Scientist: Which surface of the target does this antibody Fv cover?

Colleague: It lies across a helical face and the neighbouring N-terminal strand of a Dyadobacter RelE/ParE family toxin, from a type II toxin-antitoxin system. The structures and binding effects are computed, so however believable they seem, none is a measurement.

Scientist: Here is the target: MSLTIRWTTEAEESFGDVLNYLEEKWSERQVRKFVRTVNKVLQKIADFPYMFEASRTSLHVRKGFISKQCSLFYEVKDDTIILLYFWNNRRKPLSKKTDHN

And the starting binder: VH: EVQLVESGAEVKKPGSSVKVSCKASGDTSKYSTTSWVRQAPGQGLEWMGGIFNFSGIANYAQKFQGRVTITADESTSTAYMELSSLRSEDTAVYYCARSETKSPYVLLANRGMEVWGQGTTVTVSS VL: QSALTQPASVSGSLGQSVTISCTGSSSDLGEYNRVSWYQQHPGKAPNLMIYDTKRQSGVSNRFSGSKSGNTASLTISGLQAEDEADYYCSSSASNKGYVFGGGTKLTVL

Predicted complex (target, then binder):
């Protein structure tokens, strides 16, 4: 059975940031395809919560692959998938390095 | 401000189908969901399914899987719900409801249903 | 059968407070479920009052929501005649959609 997905506020905001960035670079058709890909990957994660490897820095946080442009960080807790944030892979790190590997 | 206007009342025979439309107007969000909720006379609310208007991806309550089809036409800001193989117990008011956000981060069932249509009465009788 | 359990009716006098409960399983109303409250007057569409314990824009501060364990509560203080309506709780998850309680008729005495 598919697990329940819950979005954190940070996941909602970061997903919006990724979409806004892509809308500057992509056609509406390409953005629509990206959104469909996100929904498809979320459904796969709901069916197979552990399909992506755990983060090096936290055993409970998993780094999911959405596309070349986007990663998803989530955890599985109490048979619920909790989306933590989306990361824009094309965004350059700040002068200090962010460890989102 | 967003308003939802549904199509008019319908009288149907058992075994037929009904298709209800839900047109959004006003300051609509590009990234929104439309849900369909029905209410039989004297009964409570029952979620049937919903669609993310931008992507066209729909999700259905298990009870209605196979009988309901939900679609959206972004160019006309109109969502549709079609219920097939109608029976007398499908007599109800059918509401559309929209999760109205100005943010692209809204996905299916991630928000409350903020804006509602006026309801479409569907009567199934011989 | 409703996935969420509400009392069929509650009553209170003008100016008093009432609380409407909503109880579900851990899968329907657990720690990670977001709960909403809808008000419905006769012949009208439902109106979203509370989402995830937060009042919606334009909703009186007499309405408040809370959640503890598998129970959500709607409290209405300073009861007014127009508060007489049906109230529905709902829970949701992104990939699962919505479930509703059976509704509670509030009578203002």
């Amino acid at each position: 059975m598919s697990l329940t997905i819950r979005w954190t506020t940070e996941a909602e905001e970061s997903f919006g940031d990724v979409l806004n960035y892509l809308e500057e670079k992509w056609s509406e058709r390409q953005v629509r395809k990206f959104v469909r890909t996100v929904n498809k990957v979320l459904q796969k994660i709901a069916d197979f919560p552990y399909m992506f490897e755990a983060s090096r820095t936290s055993l409970h946080v998993r780094k999911g692959f959405i596309s070349k442009q986007c990663s998803l960080f989530y955890e599985v807790k109490d048979d619920t998938i909790i989306l933590l944030y989306f990361w824009n892979n094309r965004r350059k790190p700040l002068s200090k390095k962010t460890d989102h590997n | 401000e967003v308003q939802l206007v549904e199509s008019g009342a319908e009288v149907k025979k058992p075994g037929s189908s009904v298709k209800v439309s839900c047109k959004a107007s006003g300051d609509t969000s590009k990234y929104s969901t439309t849900s369909w909720v029905r209410q039989a006379p004297g009964q409570g609310l029952e979620w049937m399914g919903g669609i993310f208007n931008f992507s066209g991806i729909a999700n259905y309550a298990q009870k209605f899987q196979g009988r309901v089809t939900i679609t959206a036409d972004e160019s006309t800001s109109t969502a549709y719900m079609e219920l097939s193989s109608l029976r007398s117990e499908d007599t109800a008011v059918y509401y559309c409801a929209r999760s109205e956000t100005k943010s692209p981060y809204v996905l299916l069932a991630n928000r409350g249903m903020e804006v509602w249509g006026q309801g479409t009465t569907v009567t199934v009788s011989s | 059968q409703s996935a969420l359990t509400q009392p069929a009716s509650v009553s209170g006098s003008l100016g008093q407070s009432v609380t409407i409960s909503c109880t579900g399983s851990s899968s329907d109303l657990g720690e990670y479920n977001r709960v909403s409250w809808y008000q419905q007057h006769p012949g009208k569409a439902p109106n979203l009052m509370i989402y995830d314990t937060k009042r919606q824009s334009g909703v009186s501060n007499r309405f408040s929501g809370s959640k503890s364990g598998n129970t959500a509560s709607l409290t209405i203080s300073g009861l007014q005649a127009e508060d007489e309506a049906d109230y529905y709780c709902s829970s949701s998850a992104s990939n699962k959609g919505y479930v509703f309680g059976g509704g509670t008729k509030l009578t203002v005495l």

Colleague: Binder residues take H: for the heavy chain or L: for the light, and target residues have no prefix. Numbering runs sequentially along each chain, without an antibody scheme.

Scientist: What does L:K96F do in CDR-L3?

Colleague: Predicted affinity decreases. The lysine hydrogen-bonds to the S2 backbone and rests against T4, whereas phenylalanine, whose side chain cannot donate that bond, finds no lasting contact. The start remains the running best.

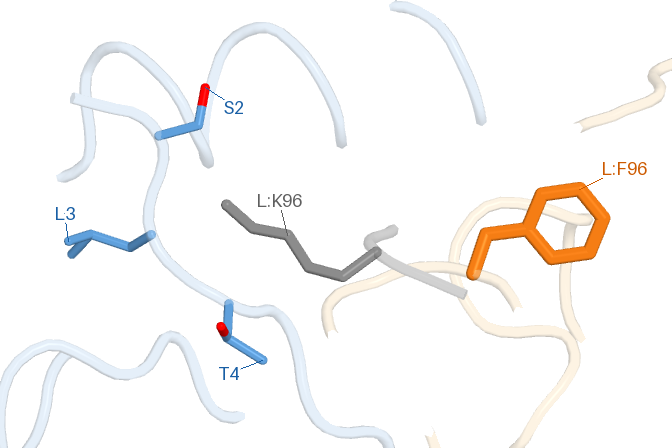
L:K96F near S2, L3 and T4, with the old side chain gray, the new one orange and target residues blue. In every panel, a dashed line is a polar contact in that particular model; the text goes by what most predictions agree on, which may be fewer bonds.

Scientist: And H:A109V together with L:N33S?

Colleague: Predicted affinity increases, and this variant becomes the running best. Neither swap adds a direct contact: H:109 has no stable partner, and L:33 still only grazes R6. Nearby, L:E31 gains a salt bridge to K77 and L:D28 a backbone hydrogen bond to R6, though H:R111 loses its bridge to E12. CDR-L1 may sit better, but neither swap can be credited alone.

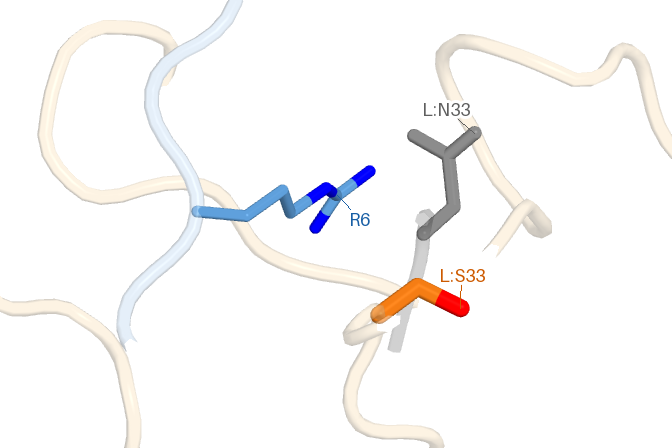
L:N33S beside R6.

Scientist: What about H:Y31L in CDR-H1?

Colleague: It decreases predicted affinity. Tyrosine hydrogen-bonds to E23, while leucine makes no persistent contact. Either the hydroxyl or the ring could be what is missed.

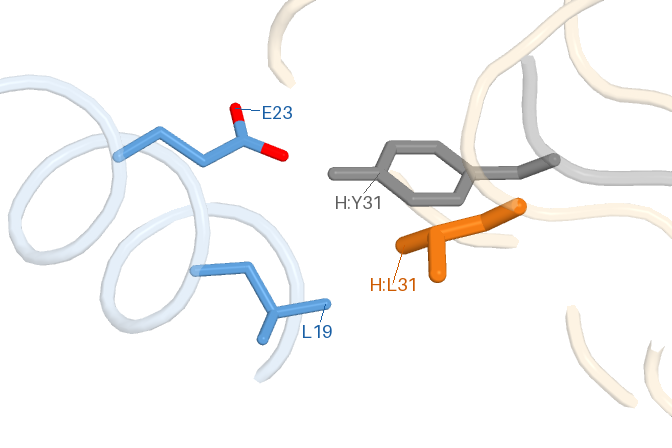
H:Y31L with L19 and E23.

Scientist: How does H:Y105R fare in CDR-H3?

Colleague: Predicted affinity increases, so the swap joins the running best. Tyrosine lay against V35; arginine lies against E12, and H:L108 now meets F15, V35 and V38. The loop seems to sort itself better, with positive charge near an acid and leucine on a hydrophobic patch.

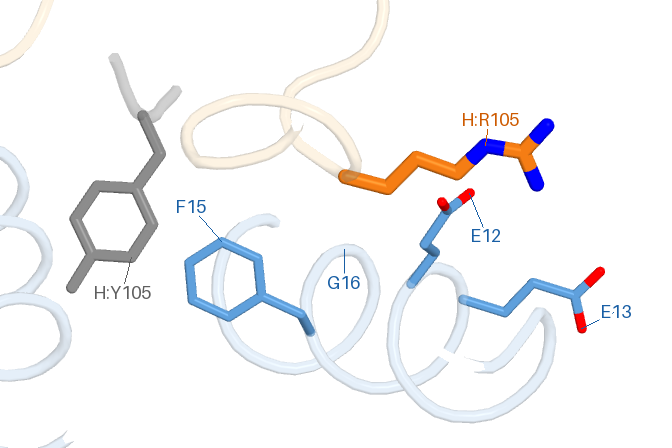
H:Y105R near E12, E13, F15 and G16, with the old binder laid onto the new pose.

Scientist: Suppose we pair L:S92N with L:N95D?

Colleague: Predicted affinity decreases sharply. L:92 loses its backbone hydrogen bond to R6, and L:95 loses its bonds to the backbone of L3 and I5. Aspartate lacks asparagine's donor group, which is a plausible cause, although the two swaps are not separated here.

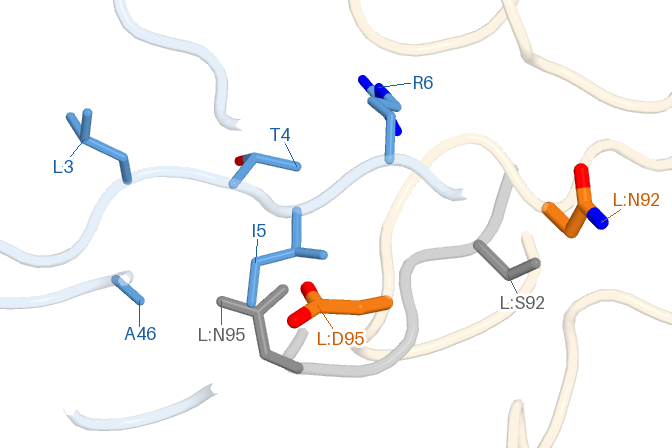
L:S92N and L:N95D along L3, T4, I5 and R6.

Scientist: What happens with H:F54I in CDR-H2?

Colleague: There is a large decrease in predicted affinity. Phenylalanine spreads over E28, V31 and R32, while isoleucine keeps only the packing and backbone bond with R32. This helix apparently needs a broad side chain as well as a hydrophobic one.

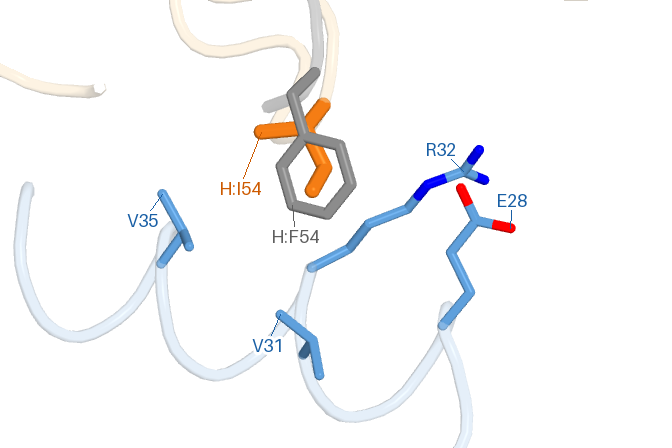
H:F54I with E28, V31, R32 and V35.

Scientist: And H:K30Y plus L:K96H?

Colleague: Together they decrease predicted affinity. H:30 trades a salt bridge with E28 for a hydrogen bond and packing, and L:96 bonds to T4 instead of the S2 backbone. The new contacts may be poorer substitutes, but either swap could be responsible.

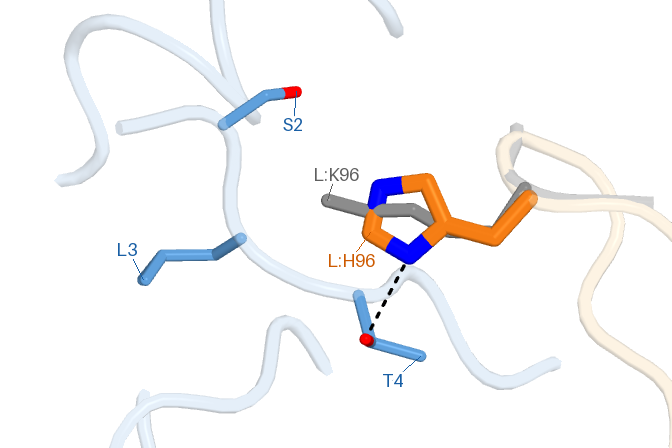
L:K96H near S2, L3 and T4.

Scientist: How about H:Y31H with L:L29Y?

Colleague: Predicted affinity decreases here too. The shorter histidine loses the hydrogen bond to E23. L:29 remains at the edge of R6, but L:Y32 stops packing against that arginine, so the cost could come from either chain.

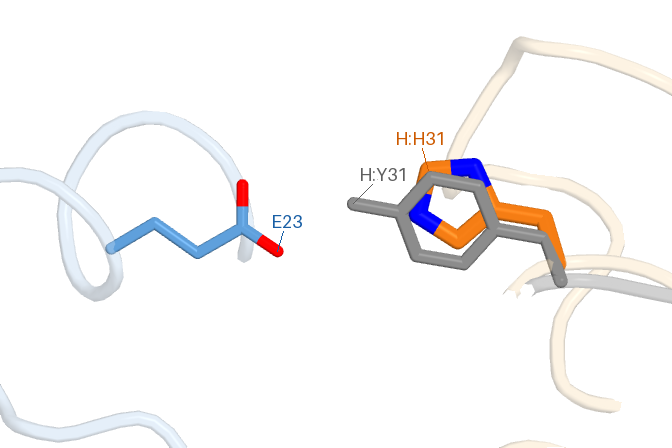
H:Y31H beside E23.

Scientist: What does H:I57V change?

Colleague: Predicted affinity holds about level, and the running best keeps isoleucine. Valine, one carbon smaller, retains N39 but no longer reaches R36, suggesting that this bit of packing contributes little.

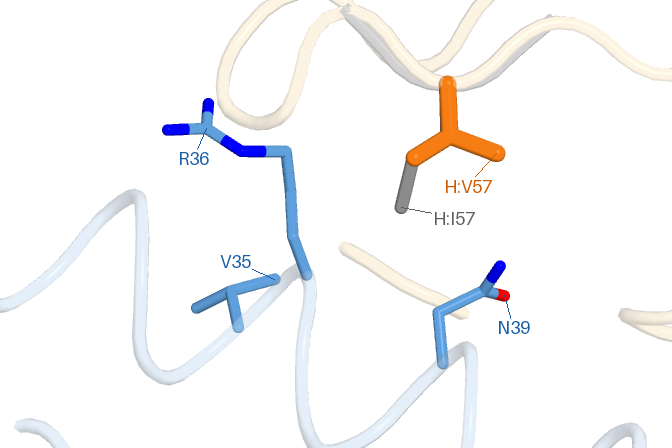
H:I57V with V35, R36 and N39.

Scientist: And H:Y31F?

Colleague: Predicted affinity is essentially unchanged, so tyrosine stays. Phenylalanine only brushes E23, which makes the hydrogen bond look dispensable. Given the leucine and histidine variants, a large, mostly nonpolar ring probably matters more, though the contacts don't show why.

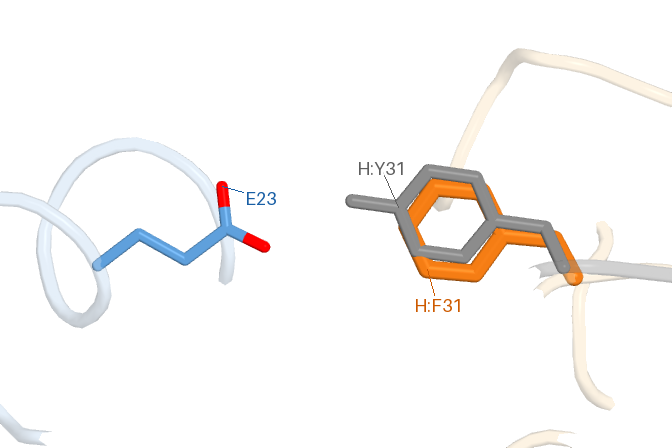
H:Y31F beside E23.

Scientist: What comes of H:G56W with L:Y32M?

Colleague: Predicted affinity stays about the same, and neither swap is kept. Tryptophan adds packing against R32, and methionine covers R6, T8 and I82 as tyrosine did. Both may be neutral, or their effects may cancel.

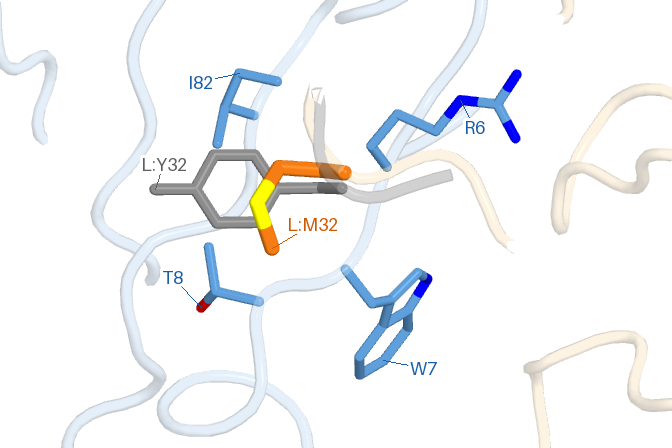
L:Y32M among R6, W7, T8 and I82.

Scientist: What about L:A93L?

Colleague: That swap decreases predicted affinity. Alanine sits lightly beside T4, I5 and R6, while leucine presses against T4; elsewhere, H:R105 shifts from E12 to E13. Extra bulk beside the strand may nudge the binder out of place.

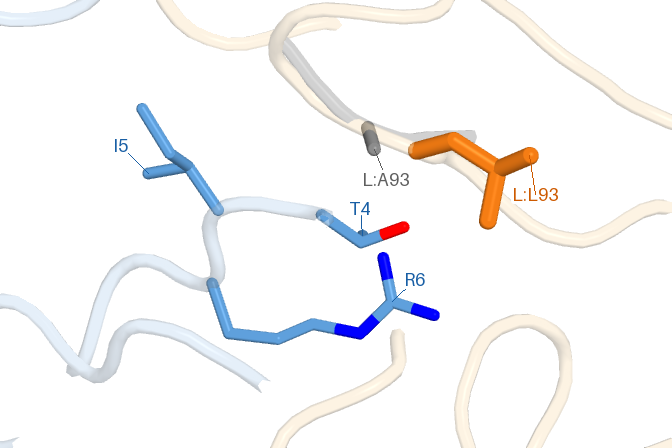
L:A93L along T4, I5 and R6.

Scientist: And H:L107P in CDR-H3?

Colleague: Predicted affinity increases, making this variant the running best. Leucine only skimmed F15, L19 and V35, whereas proline nestles against all three. Its compact ring may fit the hydrophobic patch better while restraining the loop. Neighbours adjust too, with H:P104 moving from L19 to E12 and E13.

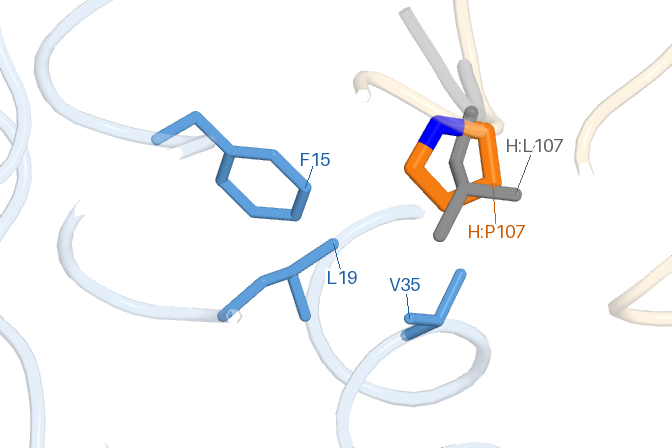
H:L107P with F15, L19 and V35.

Scientist: How does H:V106P do alongside L:L29I?

Colleague: Predicted affinity decreases. Proline keeps valine's contacts with W7, E12 and F15, and L:29 stays marginal to R6. However, H:P104 leaves E12 and E13, and H:R105 loses a hydrogen bond to N20. Another proline may distort the loop, though the light-chain swap could contribute.

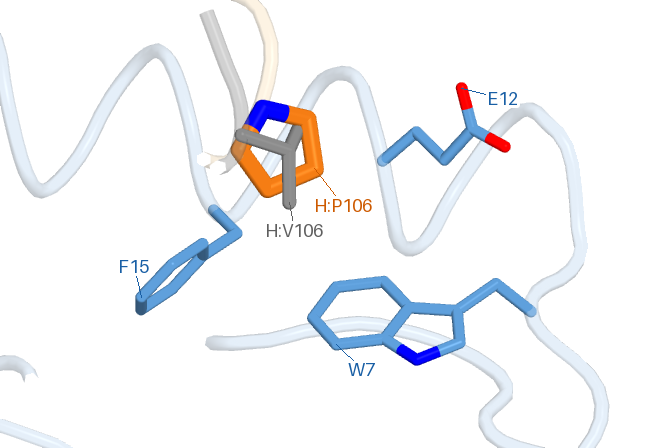
H:V106P with W7, E12 and F15.

Scientist: What does L:S33I give?

Colleague: A decrease in predicted affinity. Isoleucine packs against R6, which serine hardly reached, but H:R105 loses its bond to N20 and its salt bridge with E23. The local gain seems to come at the expense of CDR-H3.

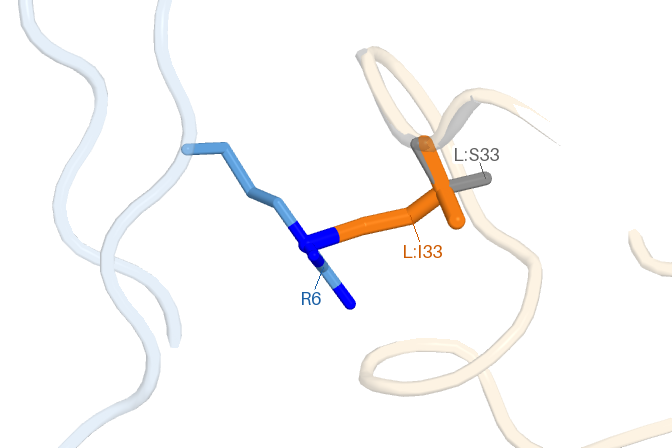
L:S33I beside R6.

Scientist: And L:N95K?

Colleague: Predicted affinity decreases steeply. Lysine abandons asparagine's hydrogen bonds to the L3 and I5 backbone and lies against Q43 instead, while L:K96 loses its bond to S2. Together with the aspartate variant, this suggests that a short, neutral amide suits the strand.

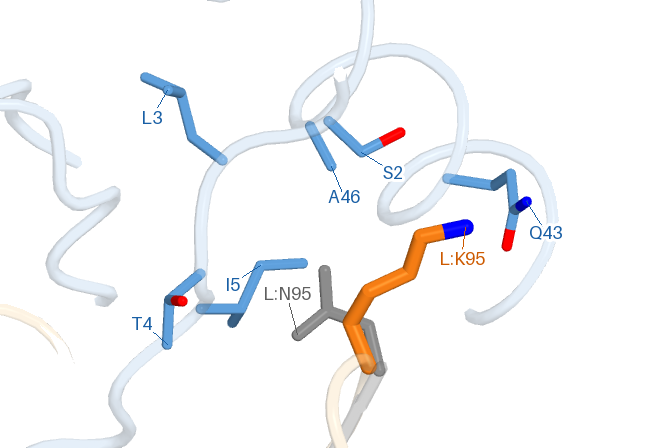
L:N95K near S2, L3, I5 and Q43.

Scientist: Which design is best overall?

Colleague: The one carrying H:Y105R, H:L107P, H:A109V and L:N33S. Its predicted affinity is far above the start's, and its interface is modelled with confidence.

Its sequence is: VH: EVQLVESGAEVKKPGSSVKVSCKASGDTSKYSTTSWVRQAPGQGLEWMGGIFNFSGIANYAQKFQGRVTITADESTSTAYMELSSLRSEDTAVYYCARSETKSPRVPLVNRGMEVWGQGTTVTVSS VL: QSALTQPASVSGSLGQSVTISCTGSSSDLGEYSRVSWYQQHPGKAPNLMIYDTKRQSGVSNRFSGSKSGNTASLTISGLQAEDEADYYCSSSASNKGYVFGGGTKLTVL

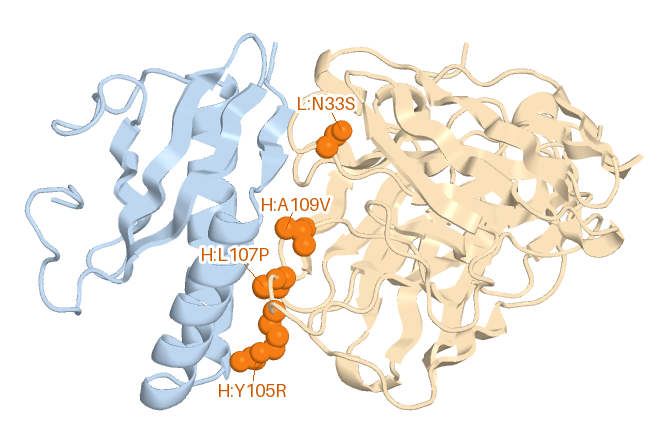
The final complex, with the target pale blue, the binder pale orange and side chains that differ from the start as orange spheres.

Scientist: So what does this target want from a binder?

Colleague: Along the N-terminal strand, the predictions favor side chains that hydrogen-bond to the target's backbone, above all L:N95 and also L:K96, with small residues at L:33 and L:93.

On the helices, they favor a broad aromatic at H:54 and tyrosine or phenylalanine at H:31. In CDR-H3, nonpolar H:V106, H:P107, H:L108 and H:V109 cover the patch around W7, F15, L19 and V35, while H:R105 offers positive charge to its acidic rim. H:57 tolerates a slightly smaller side chain.

They argue against replacing the L:95 amide with a charge, exchanging the H:31 or H:54 ring for a branched side chain, and adding bulk at L:33 or L:93, where a new contact comes with lower predicted affinity.